Researcher: The target is endoribonuclease YbeY from Candidatus Buchananbacteria: MGKKIPKFFWQFWLNKTVRILKIKKKFEVSVAVVNDESIKKLNRIFRGKNKVTDVLSFAESEGQIKFFGDKNFLGEIIICYPQAVRQAKAFRHDVAQEIANLLIHGFLHLLGYDDQTEKQSKVMEELAEKIIKGKIK

The starting nanobody is: QVQLQESGGGLVQAGGSLRLSCVASGRISTRTLMVWFRQAPGKERKFVAAISSNGTSYAESVKGRFTISRDNAKNTVHLQMNSLKPEDTAVYYCHSYRAAHSLEYWGKGTQVTVSS

Computed backbone of the complex, before any changes:
Amino acid sequence: MGKKIPKFFWQFWLNKTVRILKIKKKFEVSVAVVNDESIKKLNRIFRGKNKVTDVLSFAESEGQIKFFGDKNFLGEIIICYPQAVRQAKAFRHDVAQEIANLLIHGFLHLLGYDDQTEKQSKVMEELAEKIIKGKIK
Amino acid sequence: QVQLQESGGGLVQAGGSLRLSCVASGRISTRTLMVWFRQAPGKERKFVAAISSNGTSYAESVKGRFTISRDNAKNTVHLQMNSLKPEDTAVYYCHSYRAAHSLEYWGKGTQVTVSS
Repeated sequence: MGKKIPKFFWQFWLNKTVRILKIKKKFEVSVAVVNDESIKKLNRIFRGKNKVTDVLSFAESEGQIKFFGDKNFLGEIIICYPQAVRQAKAFRHDVAQEIANLLIHGFLHLLGYDDQTEKQSKVMEELAEKIIKGKIK
Repeated sequence: QVQLQESGGGLVQAGGSLRLSCVASGRISTRTLMVWFRQAPGKERKFVAAISSNGTSYAESVKGRFTISRDNAKNTVHLQMNSLKPEDTAVYYCHSYRAAHSLEYWGKGTQVTVSS
């Protein structure tokens, strides 16, 4: 099943994303790490694809931002750990870096970015690279 | 959707060289792995070489003879094949893998035949 990822790892990358994108609102995000079979079922049910994928994002169901109180629940990010391990090996970087890449991608989707077109995909990848490589001052 | 088009295959004598090209209709990014596979008649498809922003890798049987390279401005990947042997005879397939969605695309393949 792989190693357990500490909560501070998620907090670090999500906070770094917020900081680089200059997001002022407070929010909540759920992150789950699953195996090949679990993400395949989710991918089939929600995307119509009967195959393993590396990350899925489920935005809170309304595009309209309706939150109760001060909390903004944006949605859930589901990462397939075995697929992340395979991708880390293929791309020749460590697993922590690959999981960070997938988390950032999923979070950008929850924030309303999309990658349906090549232009949109380029924007998302450039933002992700800025977040990955950016320094916090 | 990414479409892949291979070219550069053909018939060559042993010891000769060929250069394969694969043109992608979509962008080759830092999250894209480009791979060459080959399939000899009656055999399973086998890894040949791969390239990403972090480097290249090669099957042991082709190290030192084949070189994979990319031209991101032209969305093209090349496989320079030198010192060809009859054992290199196969259909060569270009394969694109993009992380974050696990998107995979295959070309239709190009035949390479090495005569003795």

How does it sit?

Modeller: All structures and outcomes here are computed, not measured. Numbering runs sequentially along each chain, without antibody conventions. The nanobody's CDR1 loop reaches the target's acidic E98, E118 and E125. CDR2 meets target F91 and R92, while CDR3 spans target Q83, Q87, H105 and the loop carrying D54. The start is our first working design.

Researcher: The first round makes G26->S and S29->K in CDR1. G26 grazes target E118, and S29 hydrogen-bonds to target E125. Favourable or unfavourable?

Modeller: Favourable, in the prediction, so both changes enter the working design. S26 has no steady contact. K29 forms a salt bridge with target E118 and rests against S121 and E125. Binder T30 gains a backbone bond to E125, while binder R98 loses its bonds to E118 and S121. A long, positive side chain plausibly suits this acidic helix, though neither change is tested alone.

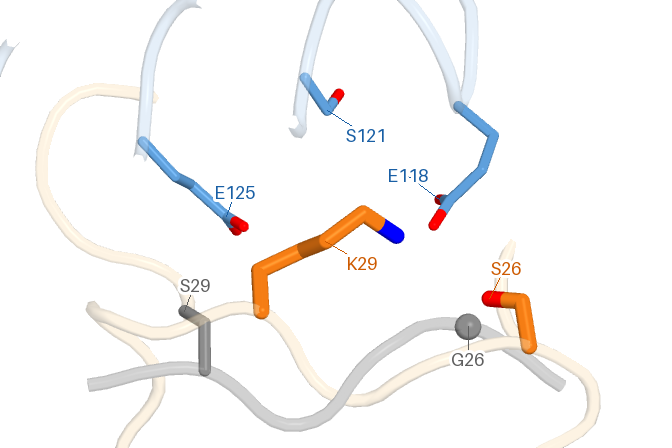
S29->K and G26->S near target E118, S121 and E125, with old side chains gray, new ones orange and target residues blue. These views use one predicted model apiece and draw its polar contacts as dashes; some don't hold up in repeat predictions, and the text doesn't count them.

Researcher: Next, T56->E in CDR2 and Y97->V in CDR3. T56's backbone bonds to target R92, and Y97 lies against target Q87, hydrogen-bonding to it. Tighter or looser?

Modeller: Much looser, as modelled. E56 keeps the backbone bond, but V97 makes no lasting contact. Valine, short and lacking a hydroxyl, is the likelier cause.

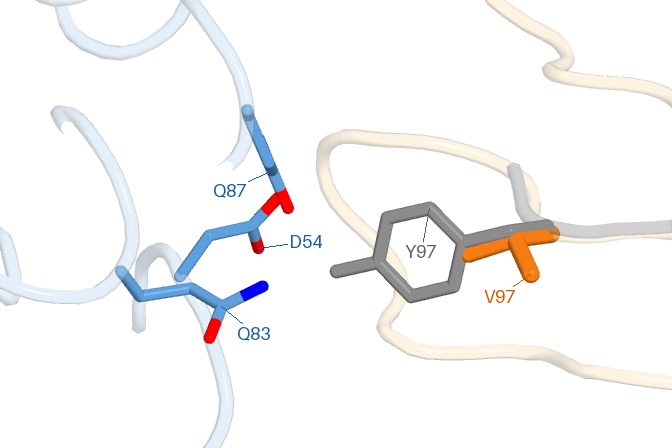
Y97->V beside target D54, Q83 and Q87.

Researcher: What about R31->Y in CDR1 with L103->F in CDR3? R31 pairs with target E98 and touches N101; L103 only brushes target K49. Worth it?

Modeller: Probably not; predicted binding falls sharply. The nanobody can no longer be placed confidently. Tyrosine cannot supply arginine's salt bridge, though the bulkier F103 may also matter.

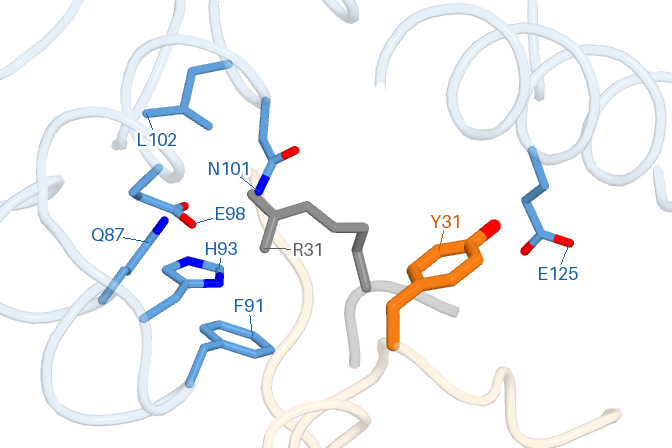
R31->Y overlaid on the earlier pose, near target E98 and N101.

Researcher: Take G55->E in CDR2 and H101->M in CDR3. G55 skims target R92. H101 lies against target H105 and D115, hydrogen-bonding to the latter. Does binding improve?

Modeller: No, it is predicted to be far worse, with no reliable pose. Methionine cannot donate histidine's hydrogen bond, and replacing glycine may strain the CDR2 turn.

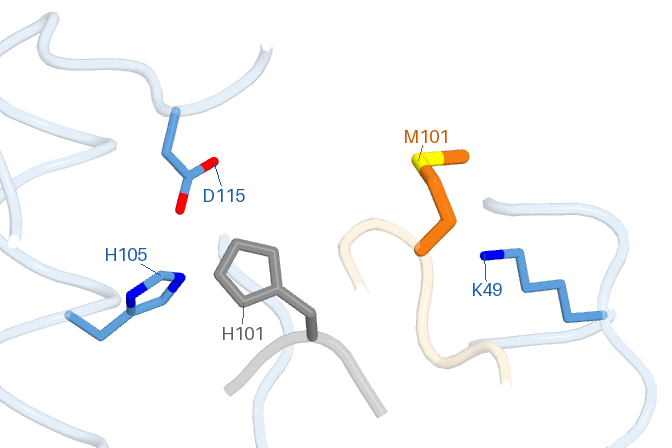
H101->M overlaid on the earlier pose, near target H105 and D115.

Researcher: Now K29->S and L33->Y in CDR1. K29 holds its salt bridge to target E118, and L33 nestles against target A90 and F91. Better or worse?

Modeller: A much worse binder is expected, and its placement is uncertain. The start bound in the model with serine at 29, so I suspect tyrosine crowds the small hydrophobic patch.

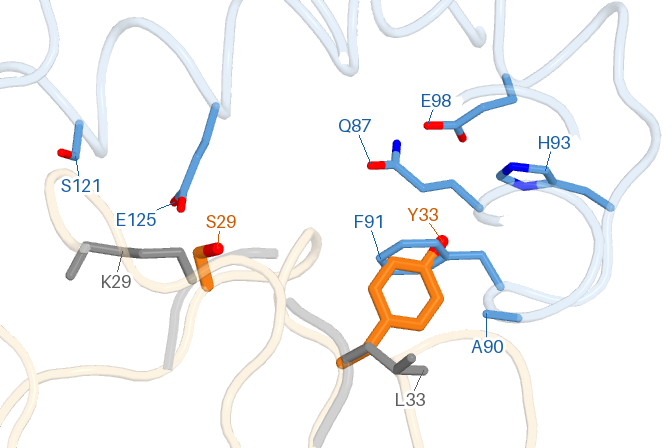
L33->Y and K29->S overlaid on the earlier pose, near target A90, F91 and E125.

Researcher: What follows from T32->D in CDR1 and N54->W in CDR2? T32 grazes target F91; N54 hydrogen-bonds to F91's backbone and to target H93.

Modeller: Computed binding becomes far weaker, without a convincing pose. Tryptophan probably cannot reproduce the compact amide's bonds, and aspartate puts a charge near a hydrophobic ring.

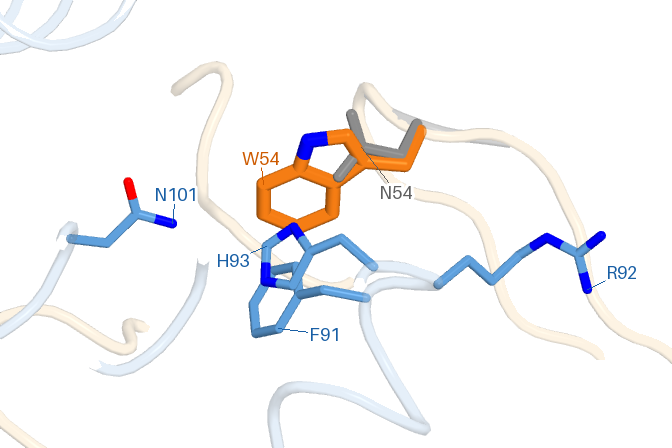
N54->W overlaid on the earlier pose, near target F91, R92 and H93.

Researcher: Consider T56->N with A100->Q in CDR3. T56's backbone bonds to target R92. A100 touches target H105 and bonds through its backbone to H105 and D54. Favourable or unfavourable?

Modeller: Predicted to be favourable; both join the working design. N56 keeps the R92 bond. Q100 keeps the D54 bond, hydrogen-bonds to H105 and rests against both H105 and target L102. Glutamine seems to fill space alanine leaves empty while offering a polar tip, although N56 may share the credit.

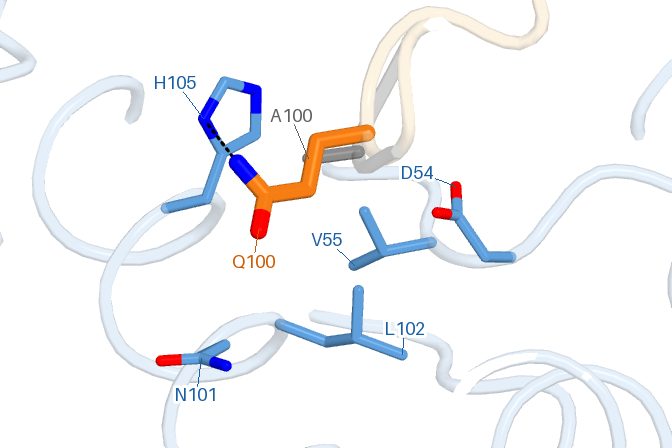
A100->Q beside target D54, L102 and H105.

Researcher: Then R27->K and T30->S in CDR1. R27 forms salt bridges with target E118 and E125, despite lying against the positive K122. T30 touches E125 and bonds to it through the backbone. Tighter or looser?

Modeller: Far looser, by prediction. K27 has no steady partner and S30 hardly reaches E125, and a new salt bridge from binder R98 to E125 does not compensate. Charge alone seems insufficient: arginine's broad tip, threonine's methyl group, or both may hold this loop in place.

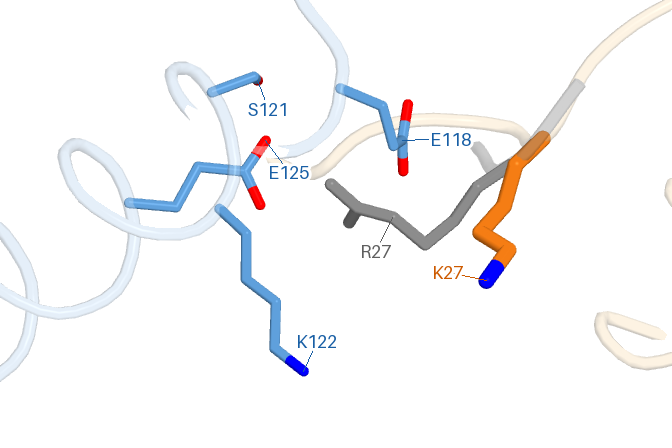
R27->K beside target E118, K122 and E125.

Researcher: Is K29->R with Q100->L worthwhile? K29 pairs with target E118, and Q100 sits against target L102 and H105, bonding to the histidine.

Modeller: Probably not; a large loss is predicted, and no pose is trustworthy. Leucine lacks the polar tip, and arginine may fit differently from lysine, but their effects cannot be separated.

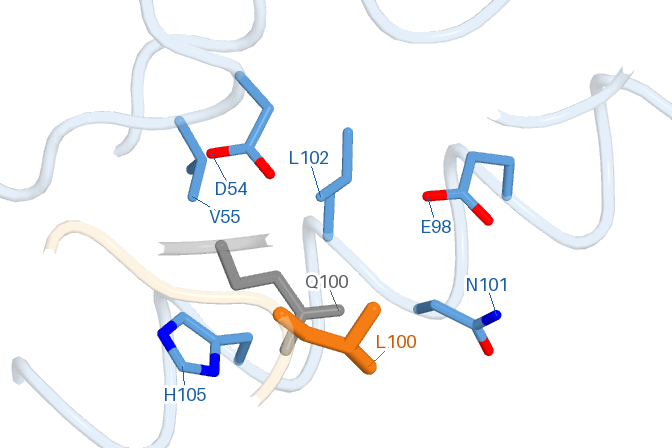
Q100->L beside target D54, L102 and H105.

Researcher: Do A99->L and Q100->Y in CDR3 improve binding? A99 touches target F91, and Q100 contacts target D54, L102 and H105.

Modeller: No, modelled binding is much worse, with no dependable placement. Enlarging two neighbours may overfill the space between target F91 and H105.

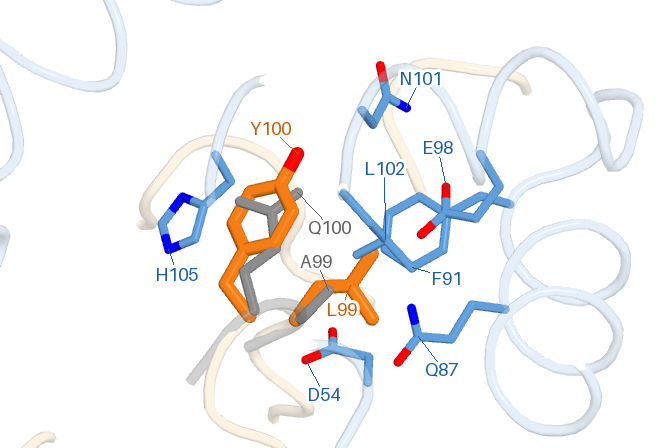
Q100->Y and A99->L near target F91, L102 and H105.

Researcher: Next are R27->S and T32->L. R27 spans target E118 and E125, while T32 only brushes target F91. Better or worse?

Modeller: Far worse in the prediction, and the pose is unresolved. Serine has neither the charge nor the reach for those salt bridges, though L32 could contribute too.

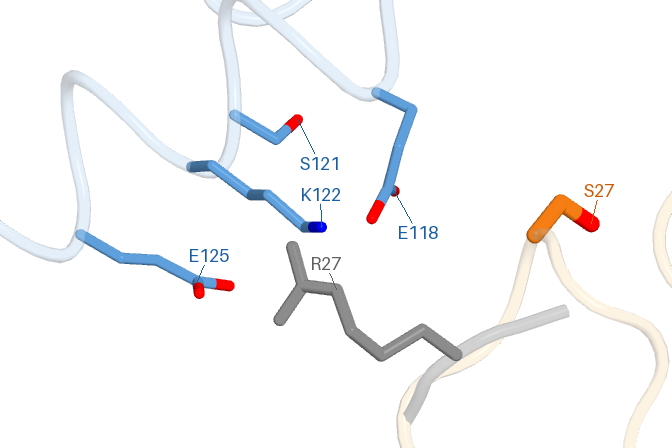
R27->S overlaid on the earlier pose, near target E118, K122 and E125.

Researcher: What do N56->W and Q100->L do? N56's backbone bonds to target R92, and Q100 hydrogen-bonds to target H105.

Modeller: Predicted binding weakens greatly. W56 barely meets R92. L100 keeps the D54 backbone bond and the packing against L102 and H105, but loses the hydrogen bond to H105. Binder S102 also switches from target T53 to D54. Either lost anchor could matter.

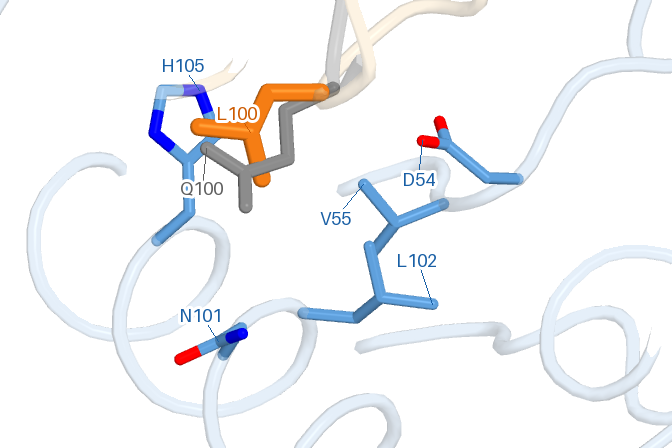
Q100->L beside target D54, L102 and H105.

Researcher: And Q100->L with R98->K in CDR3? Q100 has its bond to target H105, and R98 only skims target D115 and S121. Favourable or unfavourable?

Modeller: Strongly unfavourable, as computed. K98 makes no steady contact, and L100 again packs without bonding to H105. Binder K29 loses its salt bridge, and binder N56 its backbone bond. Leucine at 100 fares badly with every partner tried, which casts suspicion on it. Still, it is never tested alone, and alanine serves there without a polar tip, so shape may matter too.

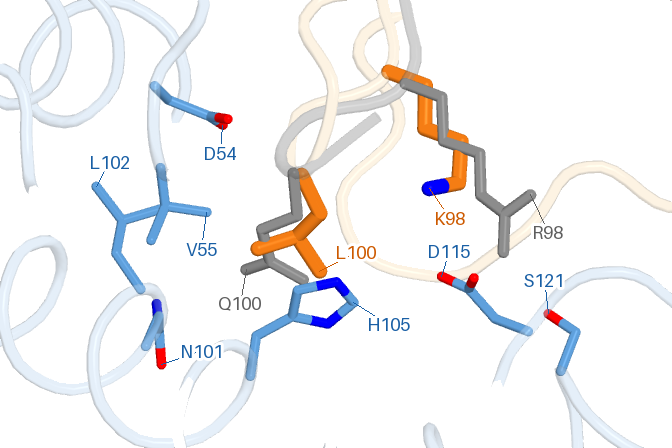
Q100->L and R98->K near target L102, H105, D115 and S121.

Researcher: Now K29->I and R31->A. Their salt bridges go to target E118 and E98, respectively. Tighter or looser?

Modeller: Much looser is the expectation, with no credible pose. Removing two positive charges probably costs CDR1 much of its grip on the acidic surface.

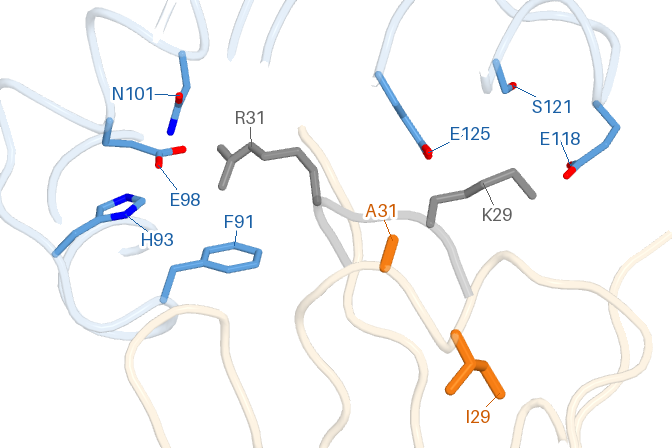
R31->A and K29->I overlaid on the earlier pose, near target E98, E118 and E125.

Researcher: How about T32->V and Y97->R? T32 grazes target F91. Y97 hydrogen-bonds to target Q83 and Q87 and lies against Q87. Worth it?

Modeller: Probably not; predicted binding drops steeply, and placement is uncertain. Valine is about threonine's size, so I suspect flexible arginine is a poor substitute for the rigid ring and hydroxyl.

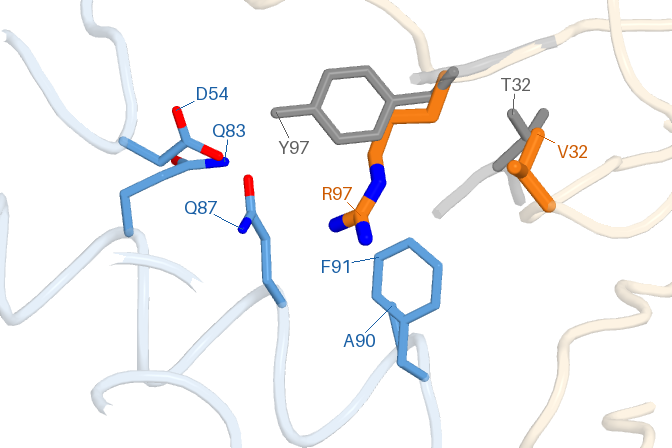
Y97->R and T32->V overlaid on the earlier pose, near target Q83, Q87 and F91.

Researcher: Does N54->T with Y97->R improve binding? N54 bonds to target F91's backbone and H93, and Y97 to target Q83 and Q87.

Modeller: No, it is modelled as far worse, again without a reliable pose. Threonine may fall short of asparagine's partners, but the recurring R97 could explain the loss by itself.

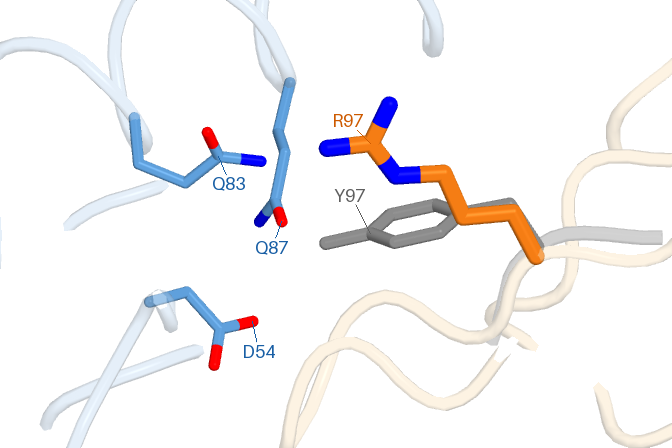
Y97->R beside target D54, Q83 and Q87.

Researcher: Which design comes out best?

Modeller: The one carrying G26->S, S29->K, T56->N and A100->Q. It has a confidently modelled interface and is predicted to bind better than the start.

Its sequence is: QVQLQESGGGLVQAGGSLRLSCVASSRIKTRTLMVWFRQAPGKERKFVAAISSNGNSYAESVKGRFTISRDNAKNTVHLQMNSLKPEDTAVYYCHSYRAQHSLEYWGKGTQVTVSS

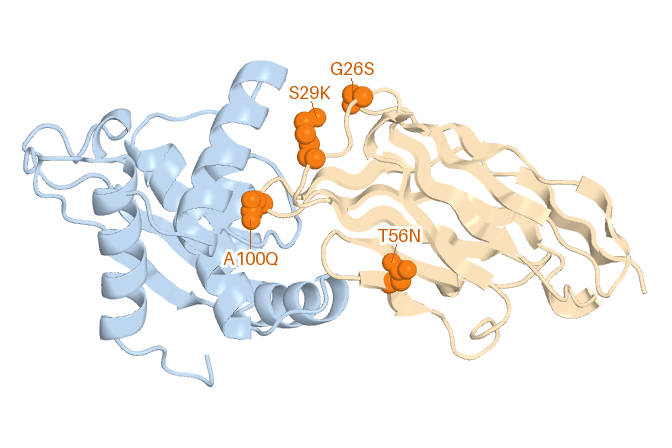
The final complex, with the target pale blue, the nanobody pale orange and side chains that differ from the start as orange spheres.

Researcher: What does this target want from a binder?

Modeller: The predictions favour long, positive CDR1 side chains facing its glutamates: R27 for target E118 and E125, K29 for E118, and R31 for E98, with binder T30 supporting the loop. Around target F91, they favour modestly sized residues, namely binder L33, S52 and A99.

Elsewhere they favour well-fitted hydrogen bonding: binder N54 to target F91's backbone and H93, Y97 to target Q83 and Q87, Q100 to target D54 and H105, and H101 to target D115.

They argue against stripping CDR1's positive charges, adding bulk around target F91, or trading polar anchors for hydrophobic side chains. Even swaps between arginine and lysine appear only in much poorer predicted binders. Since every round pairs two changes, each single-position preference remains an inference.